Reading an antibody interface with a flagellar FlbD family protein

The target, a flagellar FlbD family protein from Terriglobia: MIRLTRLNHASLVLNSDLIEHIDVTPDTVITLTTGQILRVRESADQVIQGIVDFRRKIFGPVESCRVCGEDPDQEVELPSSSISEEPGRID

The starting antibody Fv: VH: EVQLVQSGAEVKKPGASVKVSCKASGYTFKDGVLSWVRQAPGQRLEWMGYIYTSSGTIKYNEKFTGRVTITRDTSASTAYMELSSLRSEDTAVYYCAREDIYYDGDIYVMLQYWGQGTLVTVSS VL: DIQMTQSPSSLSASVGDRVTITCRASQDVDFALNWYQQKPGKAPKLLLYYAEDLGSGVPSRFSGSGSGTDYTLTISSLQPEDFATYFCQQRGGFPFTFGGGTKVEIK

The site centres on the target's V24, T25, P26 and D27, together with L7, N8 and H9 and the arginines R39 and R41. Binder residues are labelled VH or VL and numbered sequentially along each chain; residues without a chain label belong to the target. All structures and binding effects here are computed, and none is measured.

Step 1. Q: VH Y108, in CDR-H3, grazes R41. Would VH Y108K be a setback for predicted binding? A: Yes, a large one. The model cannot place the variant reliably, perhaps because lysine brings a positive charge toward R41.

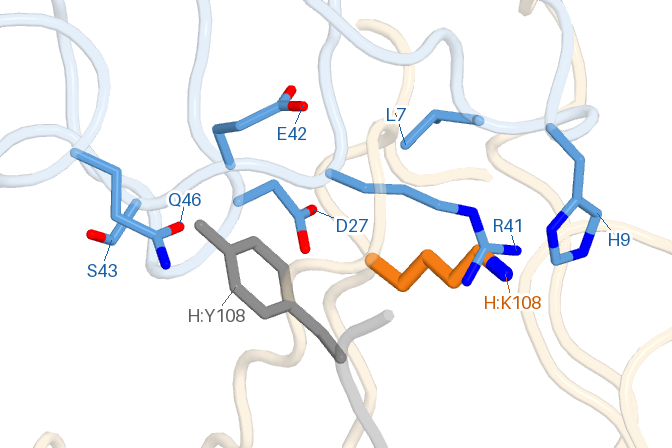
VH Y108K overlaid near R41 and E42, with the old side chain gray, the new one orange and target residues blue. These views use one predicted model apiece and draw its polar contacts as dashes; the text follows the consensus of the predictions, so the two can differ.

Step 2. Q: VH V33, in CDR-H1, rests against P26. What is your verdict on VH V33N: help, hindrance or neither? A: A severe predicted hindrance, leaving no dependable complex. A polar amide is probably a poor partner for proline's nonpolar ring.

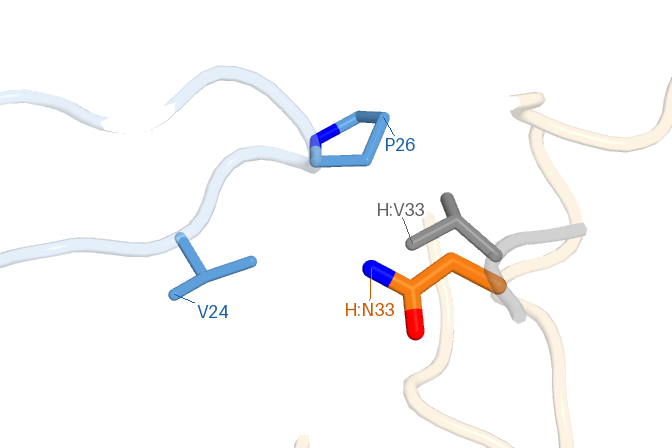
VH V33N overlaid beside V24 and P26.

Step 3. Q: VH G105, in CDR-H3, has no lasting target contact. With VH G105K, would you expect a stronger or weaker binder? A: Stronger, by prediction, and it becomes the running best. The lysine also stays clear of the target, but VH Y103 now meets Q46, so replacing flexible glycine may reshape the loop.

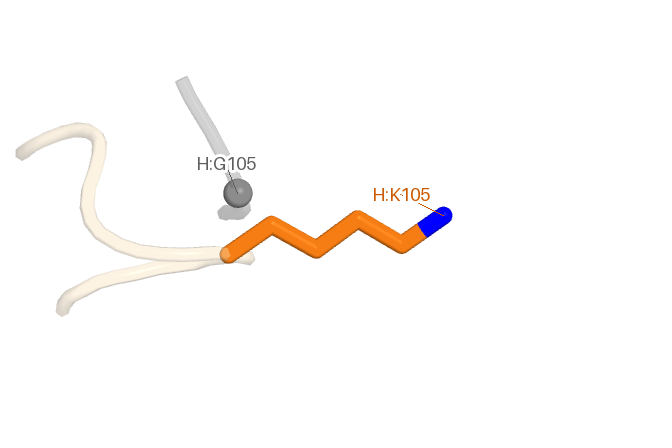
VH G105K, with no target residue close enough to draw.

Step 4. Q: VL D30 forms a salt bridge with R39, VL E52 brushes N8 and H9, and VL D53 bonds to H9 and pairs with R41. Would VL D30E, E52T and D53R together set the binder back? A: Yes, modelled binding worsens sharply and the placement becomes uncertain. Reversing the charge facing R41 is the likeliest cause, though it is not isolated.

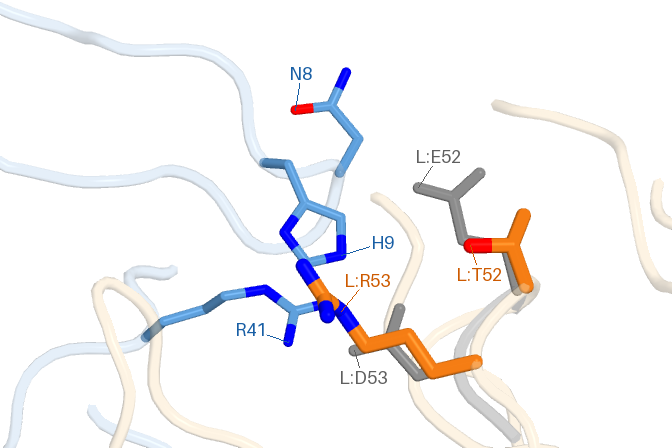
VL D53R and E52T overlaid near N8, H9 and R41.

Step 5. Q: VH Y52 touches V24 and hydrogen-bonds to its backbone, VL F31 lies against N8, and VL F94 against T25. Do VH Y52F, VL F31Y and VL F94R help, hinder or neither? A: They help in the prediction, and all are kept. VH F52 gives up the hydrogen bond but covers V24 and P26, VL Y31 stays on N8, and VL R94 forms a salt bridge with D23. VH Y103 leaves Q46. Wider nonpolar contact and the new charge pair may both contribute.

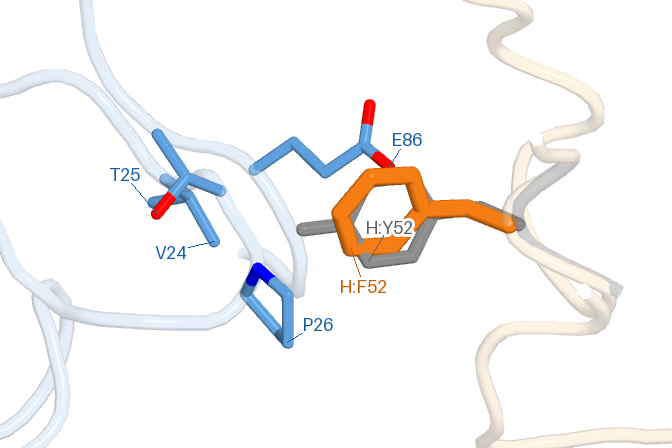
VH Y52F beside V24, T25 and P26.

Step 6. Q: VH D104 has no stable contact, VH I107 leans on R41, and VL R91 touches P26 while pairing with D27. Is the binder stronger or weaker with VH D104I, VH I107N and VL R91F? A: Much weaker, as computed, with no trustworthy complex. Losing the D27 salt bridge or the packing on R41 could each explain it.

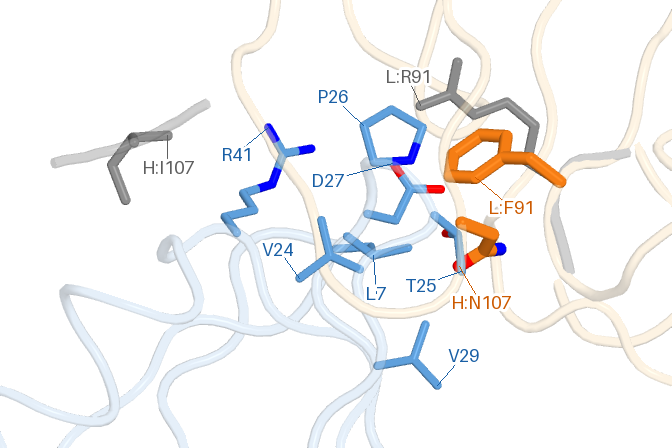
VL R91F and VH I107N overlaid near P26, D27 and R41.

Step 7. Q: VH V33 sits on P26, VL R91 holds P26 and D27, and VH V109 makes no regular contact. Would VH V33I, VH V109P and VL R91F be a move backward? A: Yes, predicted binding falls steeply, without a reliable placement. Suspicion falls on VL R91F, shared with step 6, although extra bulk at P26 or a proline in CDR-H3 might also hurt.

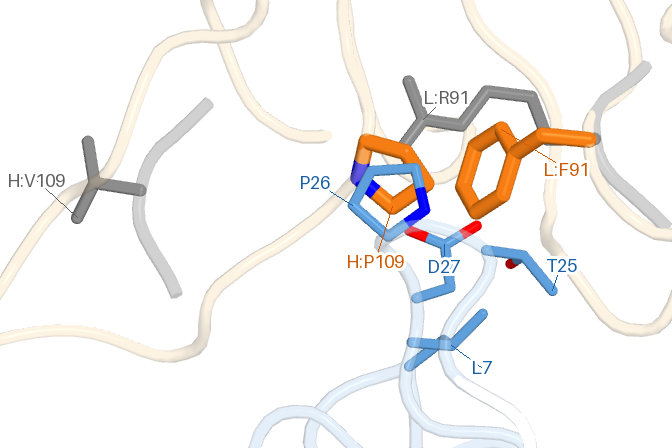
VL R91F and VH V109P overlaid near P26 and D27.

Step 8. Q: VH Y102, in CDR-H3, has no settled target contact. How do you judge VH Y102R? A: Neither help nor hindrance in the model, and it is not kept. The arginine finds no partner either, which may explain the indifference. Elsewhere, VH E99 approaches the like-charged D27 and VL D30 loses R39.

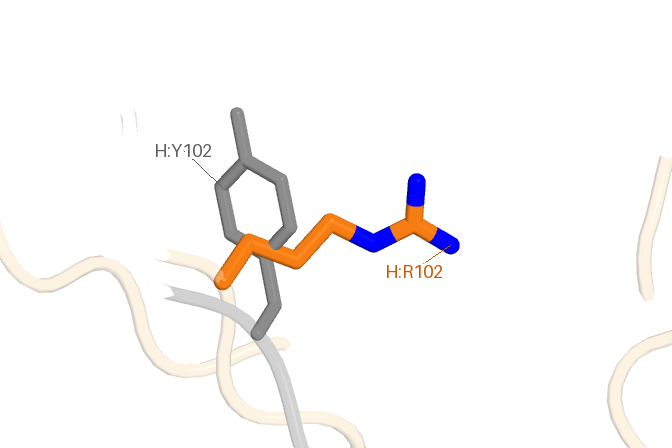
VH Y102R, with no target residue in drawing range.

Step 9. Q: VH Y50 lies on T25 and hydrogen-bonds to its backbone, framework VL Y49 skims R41, and the VL G92 backbone bonds to R39. Would you call the result of VH Y50W, VL Y49G and VL G92N stronger or weaker? A: Far weaker, by prediction. VH W50 covers T25 and P26 without the hydrogen bond, VL G49 loses touch, and VL N92 adds contacts with R39. Meanwhile VH F52 loses P26 and VL D30 loses R39, so the larger newcomers may displace established partners.

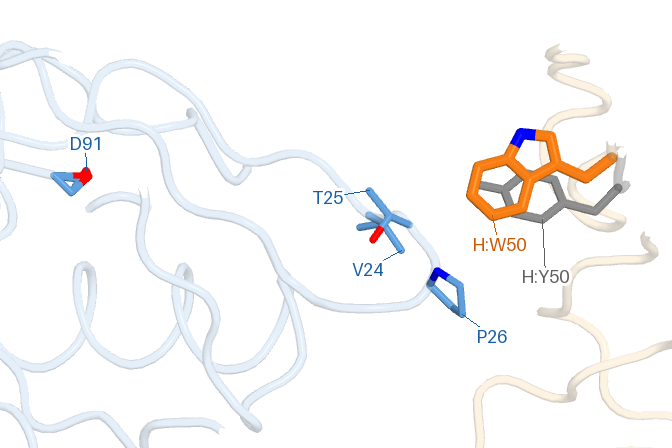
VH Y50W beside V24, T25 and P26.

Step 10. Q: VH D100, in CDR-H3, has no consistent contact with the target. Would VH D100Y set binding back? A: Yes, heavily in the model, which settles on no convincing complex. Contacts do not explain this; the aspartate may support the loop's shape.

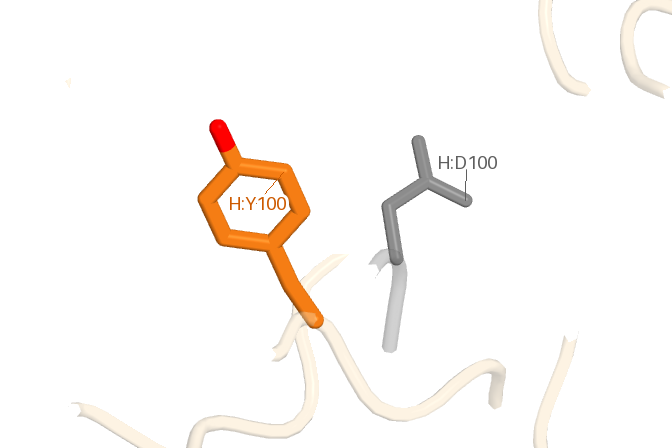
VH D100Y overlaid, with no target residue near enough to draw.

Step 11. Q: VH S55 grazes E86, VL Y31 rests on N8, and VL Y49 brushes R41. What is your verdict on VH S55A, VL Y31Q and VL Y49R? A: A major predicted hindrance. VH A55 loses contact, VL Q31 touches L7 and N8, and VH Y103 gains S43 and Q46. However, VL R91 slips off P26 and VL R49 sits near R41, where repulsion is a plausible cost.

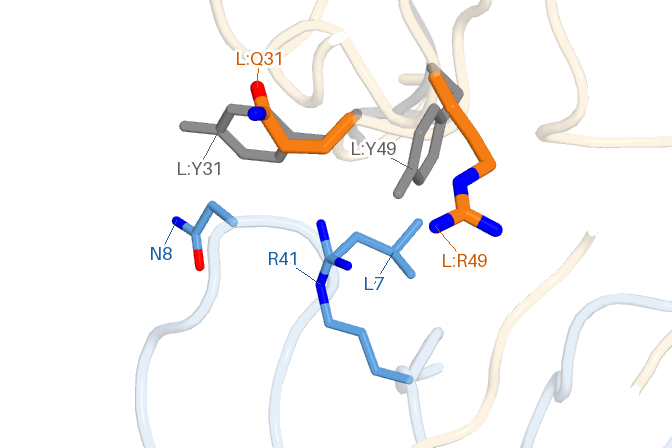
VL Y31Q and Y49R near L7, N8 and R41.

Step 12. Q: VL R91, in CDR-L3, lies against P26 and pairs with D27. Does VL R91F alone make a stronger or weaker binder? A: Much weaker, as modelled, with no credible placement. Phenylalanine cannot balance the charge of D27, and this loss could suffice to explain steps 6 and 7.

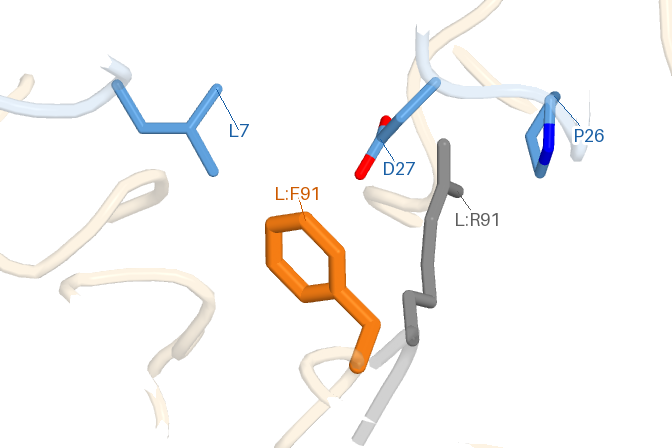
VL R91F beside L7, P26 and D27.

Step 13. Q: In the running best, VH Y103 touches E42 and S43, VH D106 touches and hydrogen-bonds to Q46, and VH Y108 shares a backbone hydrogen bond with R41. Would VH Y103K, D106P and Y108N be a move backward? A: No, a predicted advance, and all are carried forward. The VH K103 backbone bonds to S43, VH P106 nestles against R41 and E42, and VH N108 lets go. VH I107 gains a backbone bond to R41, while VH E99 nears D27. Proline may steady the loop, but the credit cannot be divided.

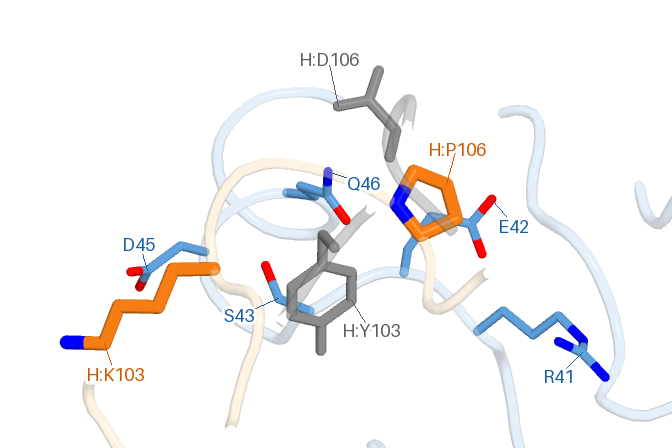
VH Y103K and D106P near R41, E42, S43 and Q46.

Step 14. Q: VH Y102 now grazes S43, while VH I58 and VL E52 lack firm contacts. Are VH I58T, VH Y102R and VL E52D a help, a hindrance or neither? A: A large computed hindrance. VL D52 gains a hydrogen bond to H9, the other two have no lasting contact, and VH F52 loses the touch it had on T25. These small changes hardly explain such a drop.

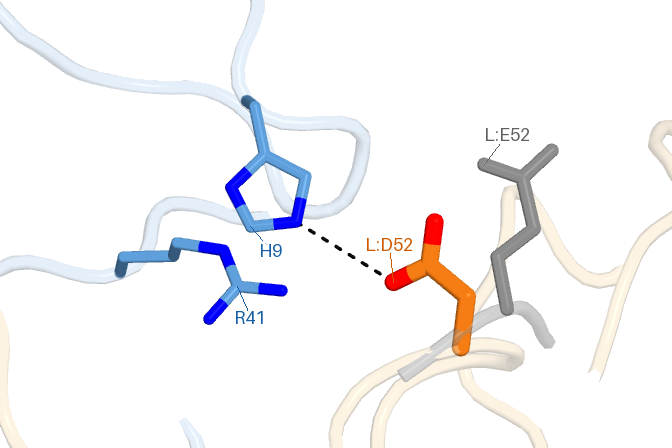
VL E52D beside H9 and R41.

Step 15. Q: VH D100 stands clear of the target, VH Y102 skims S43, and VH I107 bonds to R41 through its backbone. With VH D100Y, Y102R and I107N, is binding stronger or weaker? A: Far weaker in the prediction. The binder shifts, and none of the new residues holds the target. VH E99 moves from D27 onto P26, VH F52 loses T25 and VH K103 loses S43, suggesting a disturbed CDR-H3.

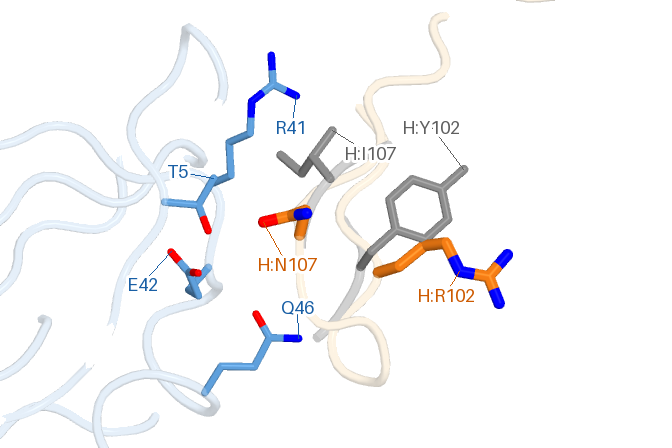
VH I107N and Y102R near R41, E42 and Q46.

Step 16. Q: The VH D104 backbone bonds to Q46, VH P106 rests on R41 and E42, and VH I107 grips R41. Would VH D104I, P106W and I107N be a setback? A: Yes, predicted binding worsens. VH I104 and N107 disengage, and VH W106 only grazes T5, H9 and R41. VH K103 loses S43 and VL D30 loses R39. The loop probably no longer fits this edge.

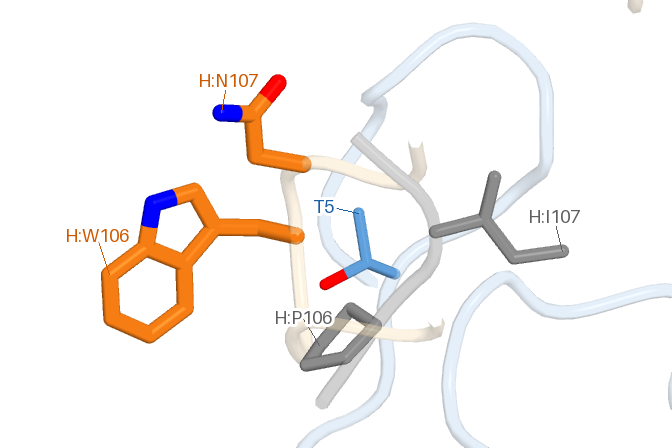
VH P106W and I107N near T5.

Step 17. Q: VH D104 reaches Q46 through its backbone. How would you judge VH D104I alone? A: A hindrance, as computed. That bond goes, along with the VH K103 bond to S43, one VH I107 bond to R41 and the VH F52 contact with T25, although VH N108 gains a bond to the R41 backbone. Branched, nonpolar isoleucine may favor a different loop shape.

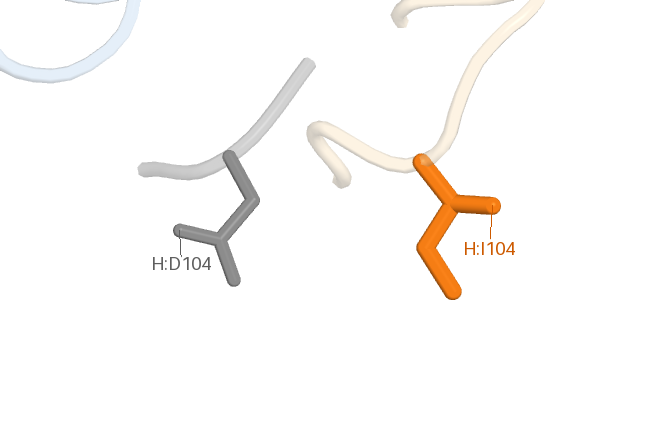
VH D104I, with no target residue close enough to show.

Step 18. Q: VH I107 makes backbone hydrogen bonds with R41. Does VH I107N alone give a stronger or weaker binder? A: Much weaker, by prediction, with no dependable complex. Asparagine has the same backbone groups, so the nonpolar side chain probably holds them in position. The milder loss in step 16, which includes this mutation, shows that effects need not add up.

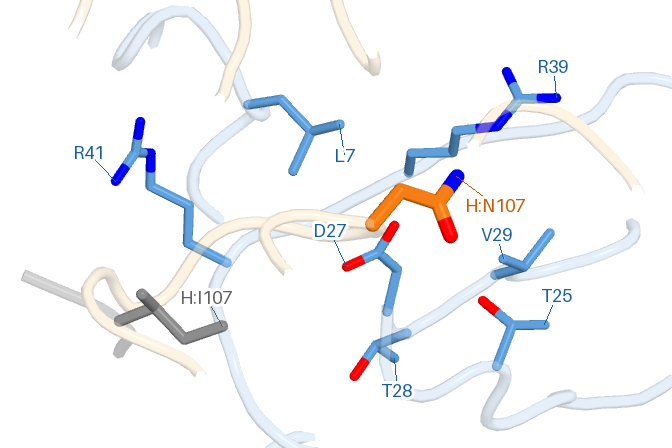
VH I107N overlaid near L7, D27 and R41.

The best design comes from step 13 and carries VH Y52F, Y103K, G105K, D106P and Y108N with VL F31Y and F94R. It is predicted to bind far better than the start, with a confidently modelled interface.

Its sequence: VH: EVQLVQSGAEVKKPGASVKVSCKASGYTFKDGVLSWVRQAPGQRLEWMGYIFTSSGTIKYNEKFTGRVTITRDTSASTAYMELSSLRSEDTAVYYCAREDIYKDKPINVMLQYWGQGTLVTVSS VL: DIQMTQSPSSLSASVGDRVTITCRASQDVDYALNWYQQKPGKAPKLLLYYAEDLGSGVPSRFSGSGSGTDYTLTISSLQPEDFATYFCQQRGGRPFTFGGGTKVEIK

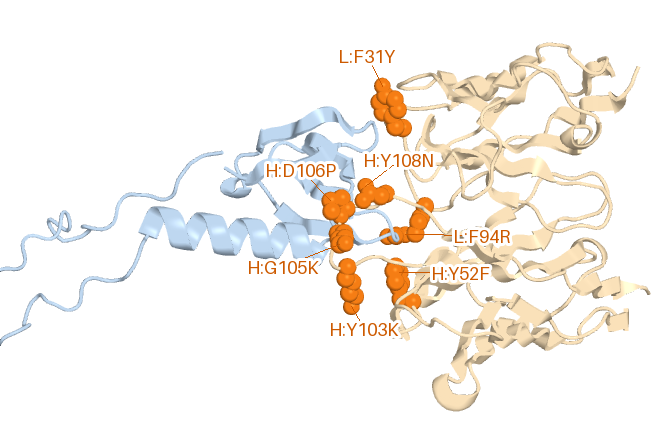
The final complex, with the target pale blue, the binder pale orange and side chains that differ from the start as orange spheres.

What does this target want? The predictions favor nonpolar and aromatic cover over V24, T25 and P26, from VH V33, Y50, F52 and I101 and VL F96, with VL Y31 on N8 and VL Y50 against L7, D27 and R41. They favor opposite charges around it: VL R91 at D27, the best supported pair, along with VL R94 at D23, VL D30 at R39 and VL D53 at R41. They also favor a CDR-H3 whose backbone reaches R41, S43 and Q46, with aspartates at VH 100 and 104, lysine at 105 and isoleucine at 107.

They disfavor positive side chains near R41, asparagine at VH 33 or 107, and phenylalanine in place of VL R91. Extra contacts do not guarantee better predicted binding, and residues that never touch the target can still matter.